# Tuning a minibinder against small nuclear ribonucleoprotein E

The target was small nuclear ribonucleoprotein E from Endopterygota.

Target sequence: MSYKGPQKVQKVMVQPINLIFRYLQNRSRVQVWLFENINLRIEGHIVGFDEYMNLVLDDAEEYNLKTKARKPLGRIMLKGDNITLIQNTNPGAN

Starting binder sequence: DELRVYYYEVDGILTVKLSKEVKAPIGDYPEEVQPILKHILENPDVEVIIKGPKSMREKIIEFLKRLAQ

Backbone model:
Amino acid sequence: MSYKGPQKVQKVMVQPINLIFRYLQNRSRVQVWLFENINLRIEGHIVGFDEYMNLVLDDAEEYNLKTKARKPLGRIMLKGDNITLIQNTNPGAN
Amino acid sequence: DELRVYYYEVDGILTVKLSKEVKAPIGDYPEEVQPILKHILENPDVEVIIKGPKSMREKIIEFLKRLAQ
Repeated sequence: MSYKGPQKVQKVMVQPINLIFRYLQNRSRVQVWLFENINLRIEGHIVGFDEYMNLVLDDAEEYNLKTKARKPLGRIMLKGDNITLIQNTNPGAN
Repeated sequence: DELRVYYYEVDGILTVKLSKEVKAPIGDYPEEVQPILKHILENPDVEVIIKGPKSMREKIIEFLKRLAQ
């Protein structure tokens, strides 16, 4: 016997700080969206963070959405107040 | 294979994940929210951490609730 239920699974407890800590432990490469610079994305490995979500990224790159240009930045810090979105990047996501 | 919508908000930070790629209209949402919604829809099975104004997060949650029905 099978049922066609609605799509209603709505909540999973994913604690943001634990997820960021996992990214640090795994040296995951992330993409970060900036509140003040909507045409730019910053990519890099998280190597440090704090409770305000200030991030230290290593091997960072700046990606310009309009020009498609990439600019290497080395090691940088991003202020948490300028962060809109953080996501782990999967190189083979296709 | 059902669409599963995962989200959690704490201390002004919203975490979102969709279990699969899905199409949904986003045009009725504010221009500043649309790129985020598009990104969520196009990147299944990836946790997306969103930090922003309460009004933006509320609209994103409203969108997610509509997806989950």

All structures and binding changes here were computed, not measured.

## Trial 1: Y7I and K51L

Here's what Y7I and K51L did to the starting binder: they raised its predicted affinity. On the binder's first strand, position 7 moved its contact from target Gln10 to Val9. Loop residue Leu51 gave up lysine's hydrogen bond to the target's Gly80 backbone but kept Met53 and added Ile83, greasy neighbours that plausibly suited leucine. This design became the reference, the best so far and the basis for further substitutions.

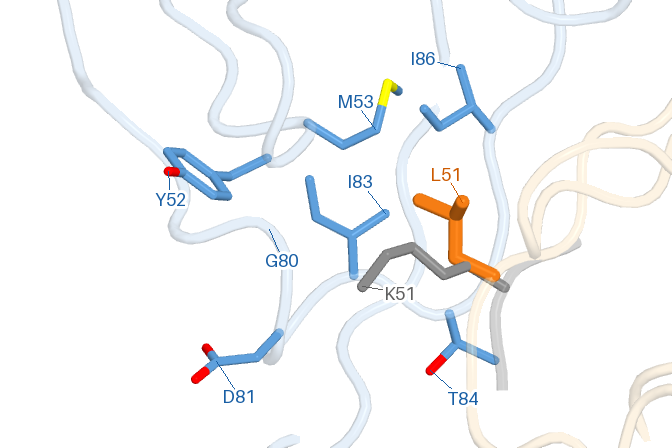
K51L near target Met53, Gly80 and Ile83, with the old side chain gray, the new one orange and target residues blue. These views use one predicted model apiece and draw its polar contacts as dashes; the text goes by what most predictions agree on, which may be fewer bonds.

## Trial 2: Y8F and V33L

With Y8F and V33L engineered into the reference, the target was predicted to find it a far looser partner. Without its hydroxyl, binder position 8 lost a hydrogen bond to target Gln15, and the binder shifted. Helix position 33 had no steady contact before or after, so the hydroxyl was the more visible suspect. Neither substitution was kept.

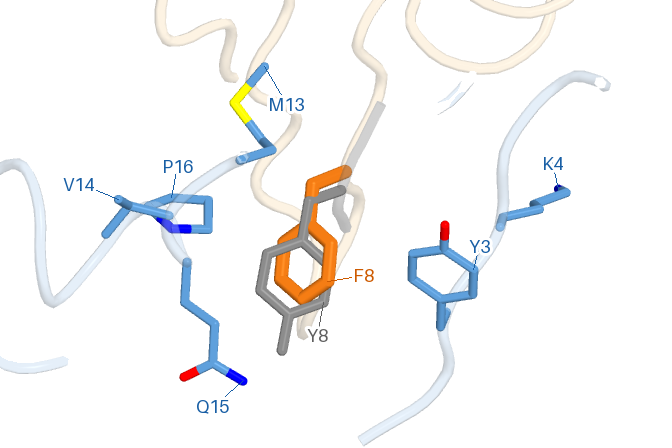
Y8F with target Tyr3, Met13, Gln15 and Pro16.

## Trial 3: V5T and I49V

The computed outcome of V5T and I49V was a less stable complex. Binder position 5 lost its backbone hydrogen bonds to target Lys8 and Gln10. On the third strand, the shorter Val49 still paired with target Ile86 but no longer reached Leu19. Either loss could have mattered, and the reference stood.

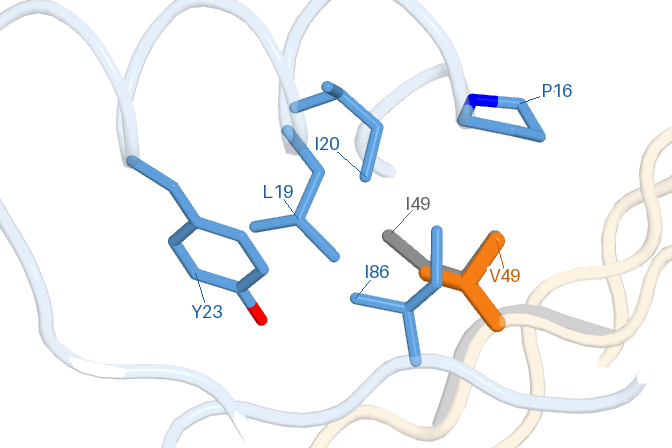
I49V with target Leu19, Ile20 and Ile86.

## Trial 4: I13V and E47A

For the modelled complex, I13V with E47A was an affinity-reducing change. Val13, on the binder's second strand, kept target Pro16 but lost Met53, while loop residue Ala47 only grazed target Leu19, where glutamate had rested. Shortening both side chains probably left this hydrophobic surface less covered. Both were dropped.

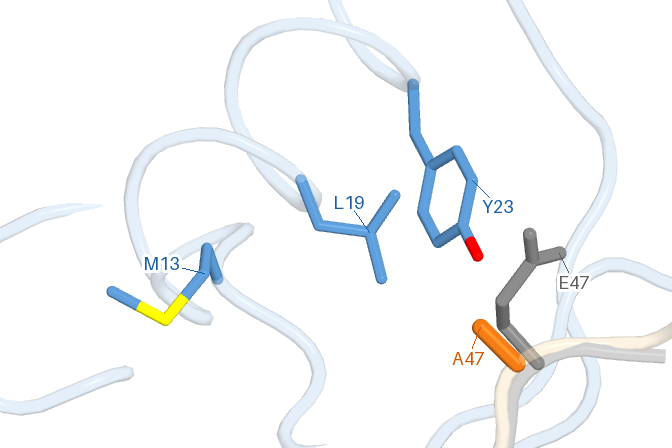
E47A with target Met13, Leu19 and Tyr23.

## Trial 5: V5L and I49Y

V5L and I49Y lowered predicted affinity. Binder Leu5 lost the backbone pairing that valine had made. Tyr49 reached target Tyr23 but left Leu19 and Ile20, and other binder contacts with target Pro16 and Leu19 disappeared, suggesting that the ring fitted this patch poorly. The reference was unchanged.

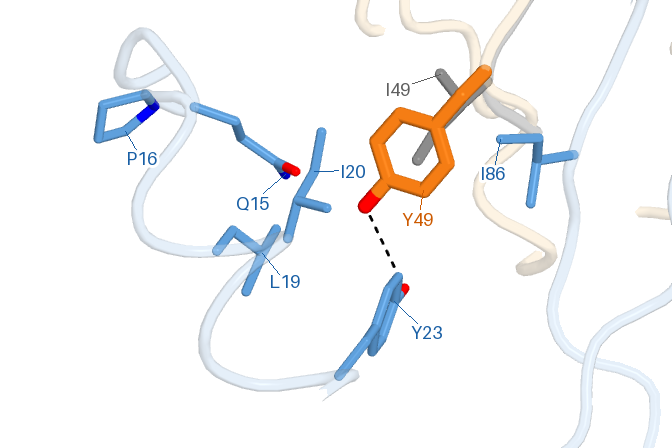
I49Y with target Leu19, Ile20, Tyr23 and Ile86.

## Trial 6: T15D and L51M

Once T15D and L51M were built in, the target was expected to hold the binder much more loosely. Second-strand Asp15 lost threonine's contact with target Met13, and the binder moved, losing its backbone bond to target Gln10. Binder Met51 added side-chain contacts, so an unwelcome charge beside a greasy surface seemed the likelier cause. The pair was discarded.

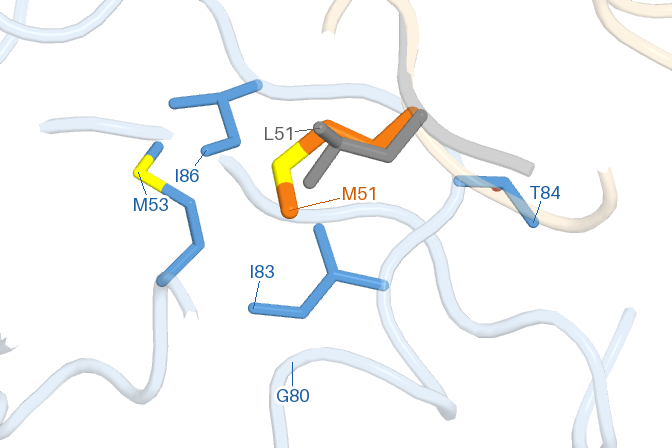
L51M with target Met53, Ile83, Thr84 and Ile86.

## Trial 7: Y8R and E47D

Y8R and E47D stabilized the predicted complex. Binder Arg8 still lay against target Met13, Gln15 and Pro16, but hydrogen-bonded to the Met13 backbone instead of Gln15. Arginine's long stem and donor-rich tip may have suited that stretch, though Asp47, which stayed against target Leu19, could also have contributed. This became the reference.

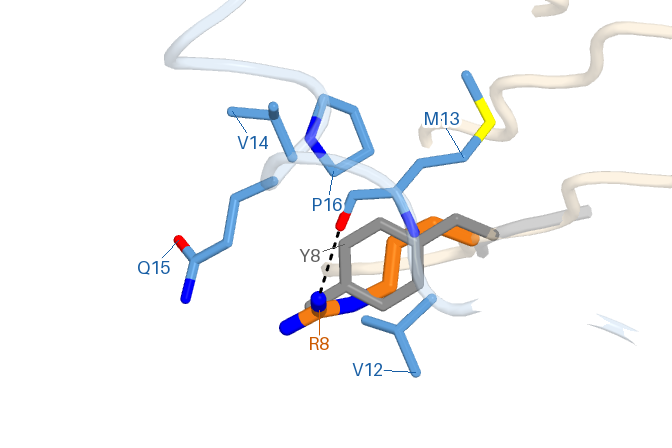
Y8R with target Met13, Gln15 and Pro16.

## Trial 8: R4E and P35L

The R4E and P35L variant was about affinity-neutral in the model. Binder Glu4, in a loop, merely brushed target Val9 and Lys11. On the first helix, Leu35 met target Ile38, and nearby binder Glu32 bonded to the target's Glu36 backbone. These additions brought no clear gain, and the reference stayed.

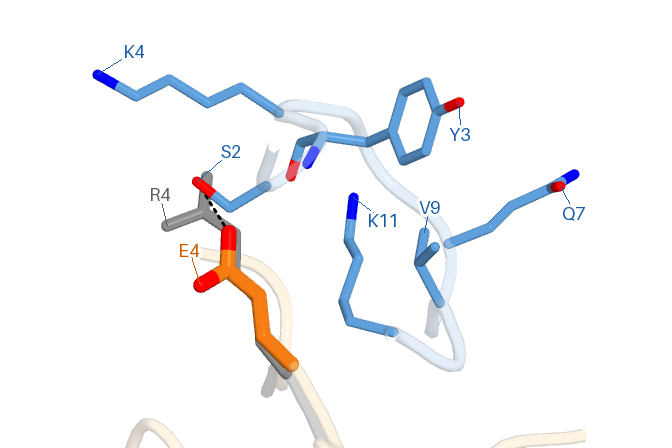
R4E with target Val9 and Lys11.

## Trial 9: V46I and A68L

Here's what V46I and A68L did: they left predicted affinity about the same. Loop residue Ile46 touched target Gln87 as valine had. Leu68, on the second helix, settled against target Lys8, Val9 and Gln10, and binder Leu3 gained backbone bonds nearby. The contacts did not explain the lack of benefit, and neither substitution was retained.

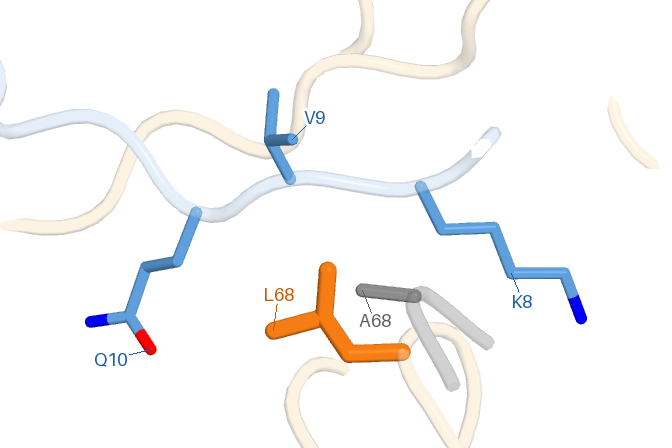
A68L with target Lys8, Val9 and Gln10.

## Trial 10: Y6N and H39W

With Y6N and H39W installed, the binder was predicted to be a far looser partner. First-strand Asn6 lost tyrosine's contact with target Met13, and binder Arg8 lost its hydrogen bond there. Helix residue Trp39 preserved histidine's contacts with target Trp33 and Gln87 and added Arg41. The visible damage centred on target Met13, but tryptophan's bulk could also have hurt. Both were rejected.

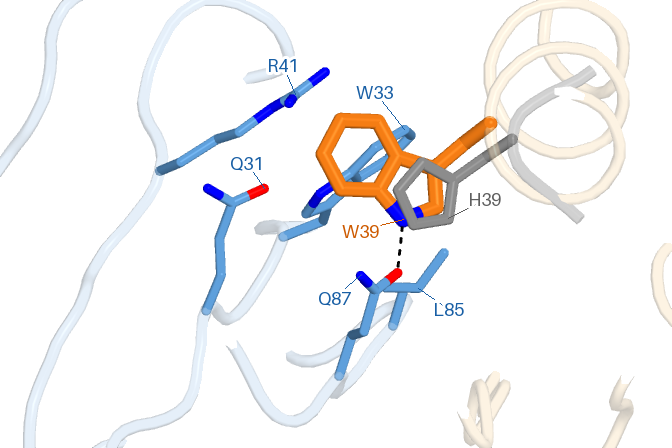
H39W with target Trp33, Arg41 and Gln87.

## Trial 11: I36A and P53I

The predicted outcome of I36A and P53I was a greatly destabilized complex. In the reference, binder Ile36 on the first helix leaned on target Trp33, and loop residue Pro53 on target Phe35. The variant could not be placed reliably, so disruption of those aromatic contacts remained a guess. The reference held.

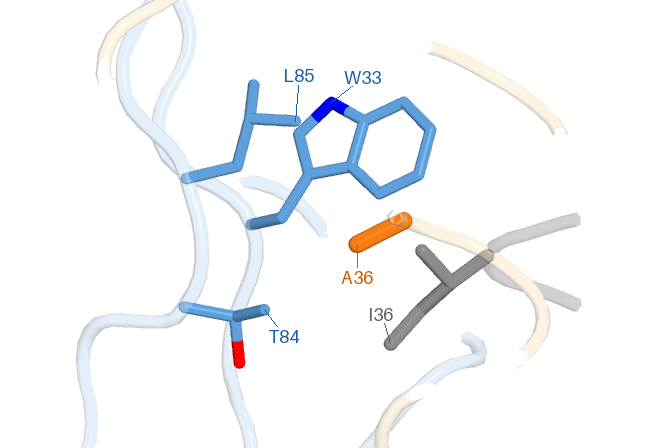
I36A with target Trp33, Thr84 and Leu85.

## Trial 12: T15V and P35L

For the modelled complex, T15V with P35L was an affinity-enhancing change. Trading a hydroxyl for a methyl, binder position 15 kept target Pro16 and exchanged Met13 for Leu19. Leu35 again met target Ile38. Since P35L had been neutral alongside R4E, a better hydrophobic fit at Val15 seemed the likelier cause, unless R4E had masked a benefit. Both entered the new reference.

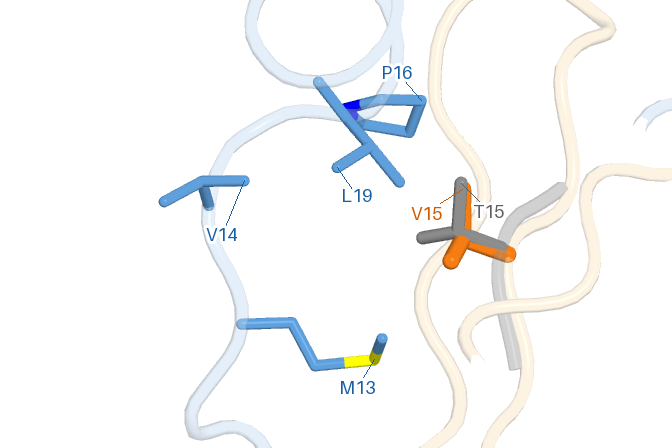
T15V with target Met13, Pro16 and Leu19.

## Trial 13: H39T and V48I

H39T and V48I lowered computed affinity. Binder Thr39 still touched target Trp33 but lost the hydrogen bond to Gln87, probably for lack of reach. Third-strand Ile48 stayed against target Leu85, while binder Arg8 lost its bond to target Met13. Neither substitution was carried forward.

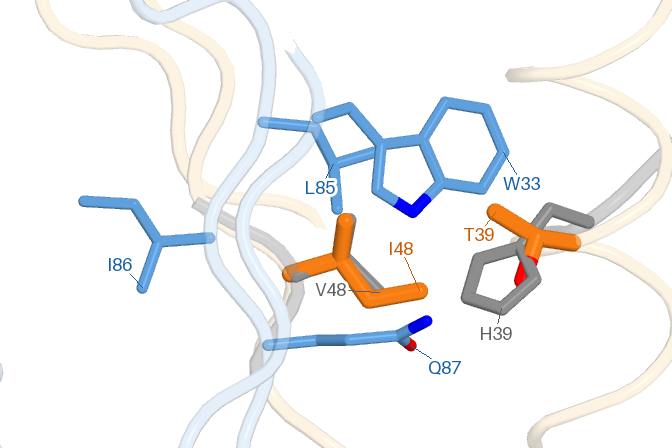
H39T and V48I with target Trp33, Leu85 and Gln87.

## Trial 14: V46A and L67M

Given V46A and L67M, the binder was expected to hold the target about as tightly as before. Binder Ala46 traded target Gln87 for Pro91, and second-helix position 67 lost only a glancing contact with target Gln7. Both positions appeared tolerant, and the reference remained.

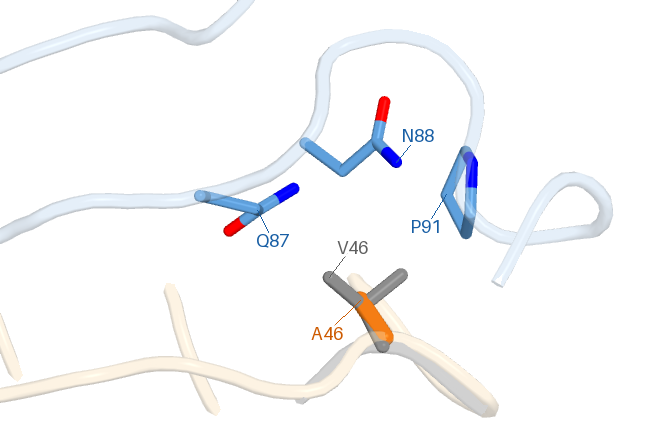
V46A with target Gln87, Asn88 and Pro91.

## Trial 15: H39S and I49L

H39S and I49L destabilized the modelled complex. Like threonine, binder Ser39 lost the bond to target Gln87. Leu49 kept its backbone pairing with target Ile86, but its side chain left Tyr23 and Ile86 for Pro16, hinting that branching mattered as well as size. The pair was set aside.

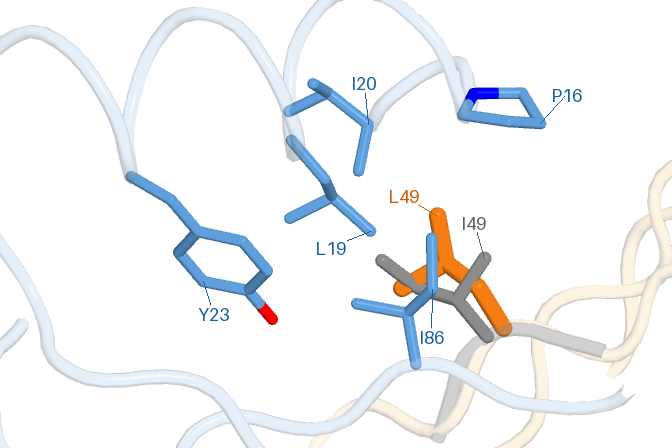
I49L with target Pro16, Leu19, Tyr23 and Ile86.

## Trial 16: R8F and V15I

The R8F and V15I variant was predicted to reduce affinity. Binder Phe8 lay along target Val12, Met13, Val14 and Pro16 but could not replace arginine's hydrogen bond. Ile15, although larger than valine, lost target Leu19. Either loss might have been responsible, and the reference was kept.

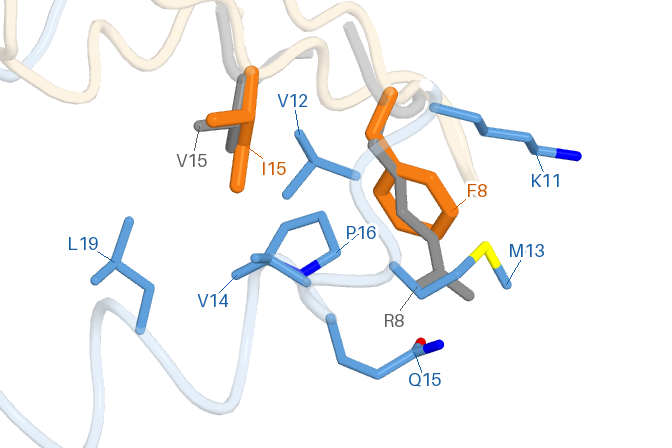
R8F and V15I with target Met13, Pro16 and Leu19.

## The final design and what the target wanted

The best design came from trial 12 and carried Y7I, Y8R, T15V, P35L, E47D and K51L. Its predicted binding was far better than the starting binder's, and its interface was modelled with confidence.

Final sequence: DELRVYIREVDGILVVKLSKEVKAPIGDYPEEVQLILKHILENPDVDVIILGPKSMREKIIEFLKRLAQ

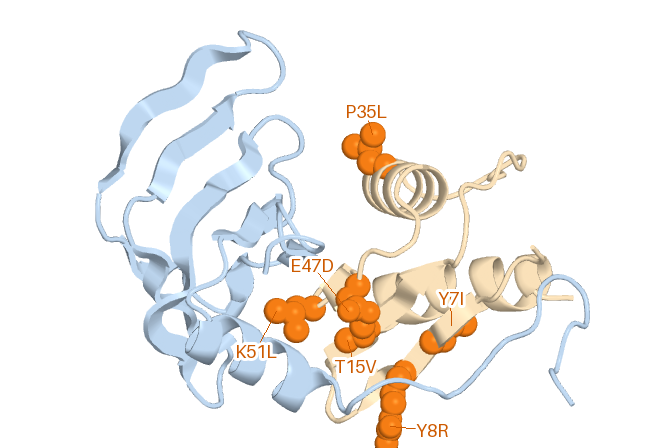
The final complex, with the target pale blue, the binder pale orange and side chains that differ from the start as orange spheres.

The predictions favored backbone pairing supported by well-fitted hydrophobic side chains, although paired substitutions made each positional preference an inference. Binder Val5, Ile49 and Leu51 paired with target Gln10, Ile86 and Thr84, respectively. Aliphatic binder residues Ile13, Val15, Ile49 and Leu51 covered the target's patch around Pro16, Leu19, Met53 and Ile86, while binder Leu35, Ile36 and Pro53 met target Ile38, Trp33 and Phe35.

They also favored side chains that could both pack and hydrogen-bond: arginine at binder position 8, beside the target's Met13 backbone, and histidine at 39, against target Trp33 and Gln87.

The substitutions to avoid, on this evidence, were phenylalanine at binder position 8, aspartate or isoleucine at 15, trimming Ile13 or Ile36, alanine at 47, and the replacements tried for Val5, Tyr6, His39, Ile49 and Pro53. Variants at positions 4, 46, 67 and 68 changed little, and extra contacts alone did not ensure tighter predicted binding.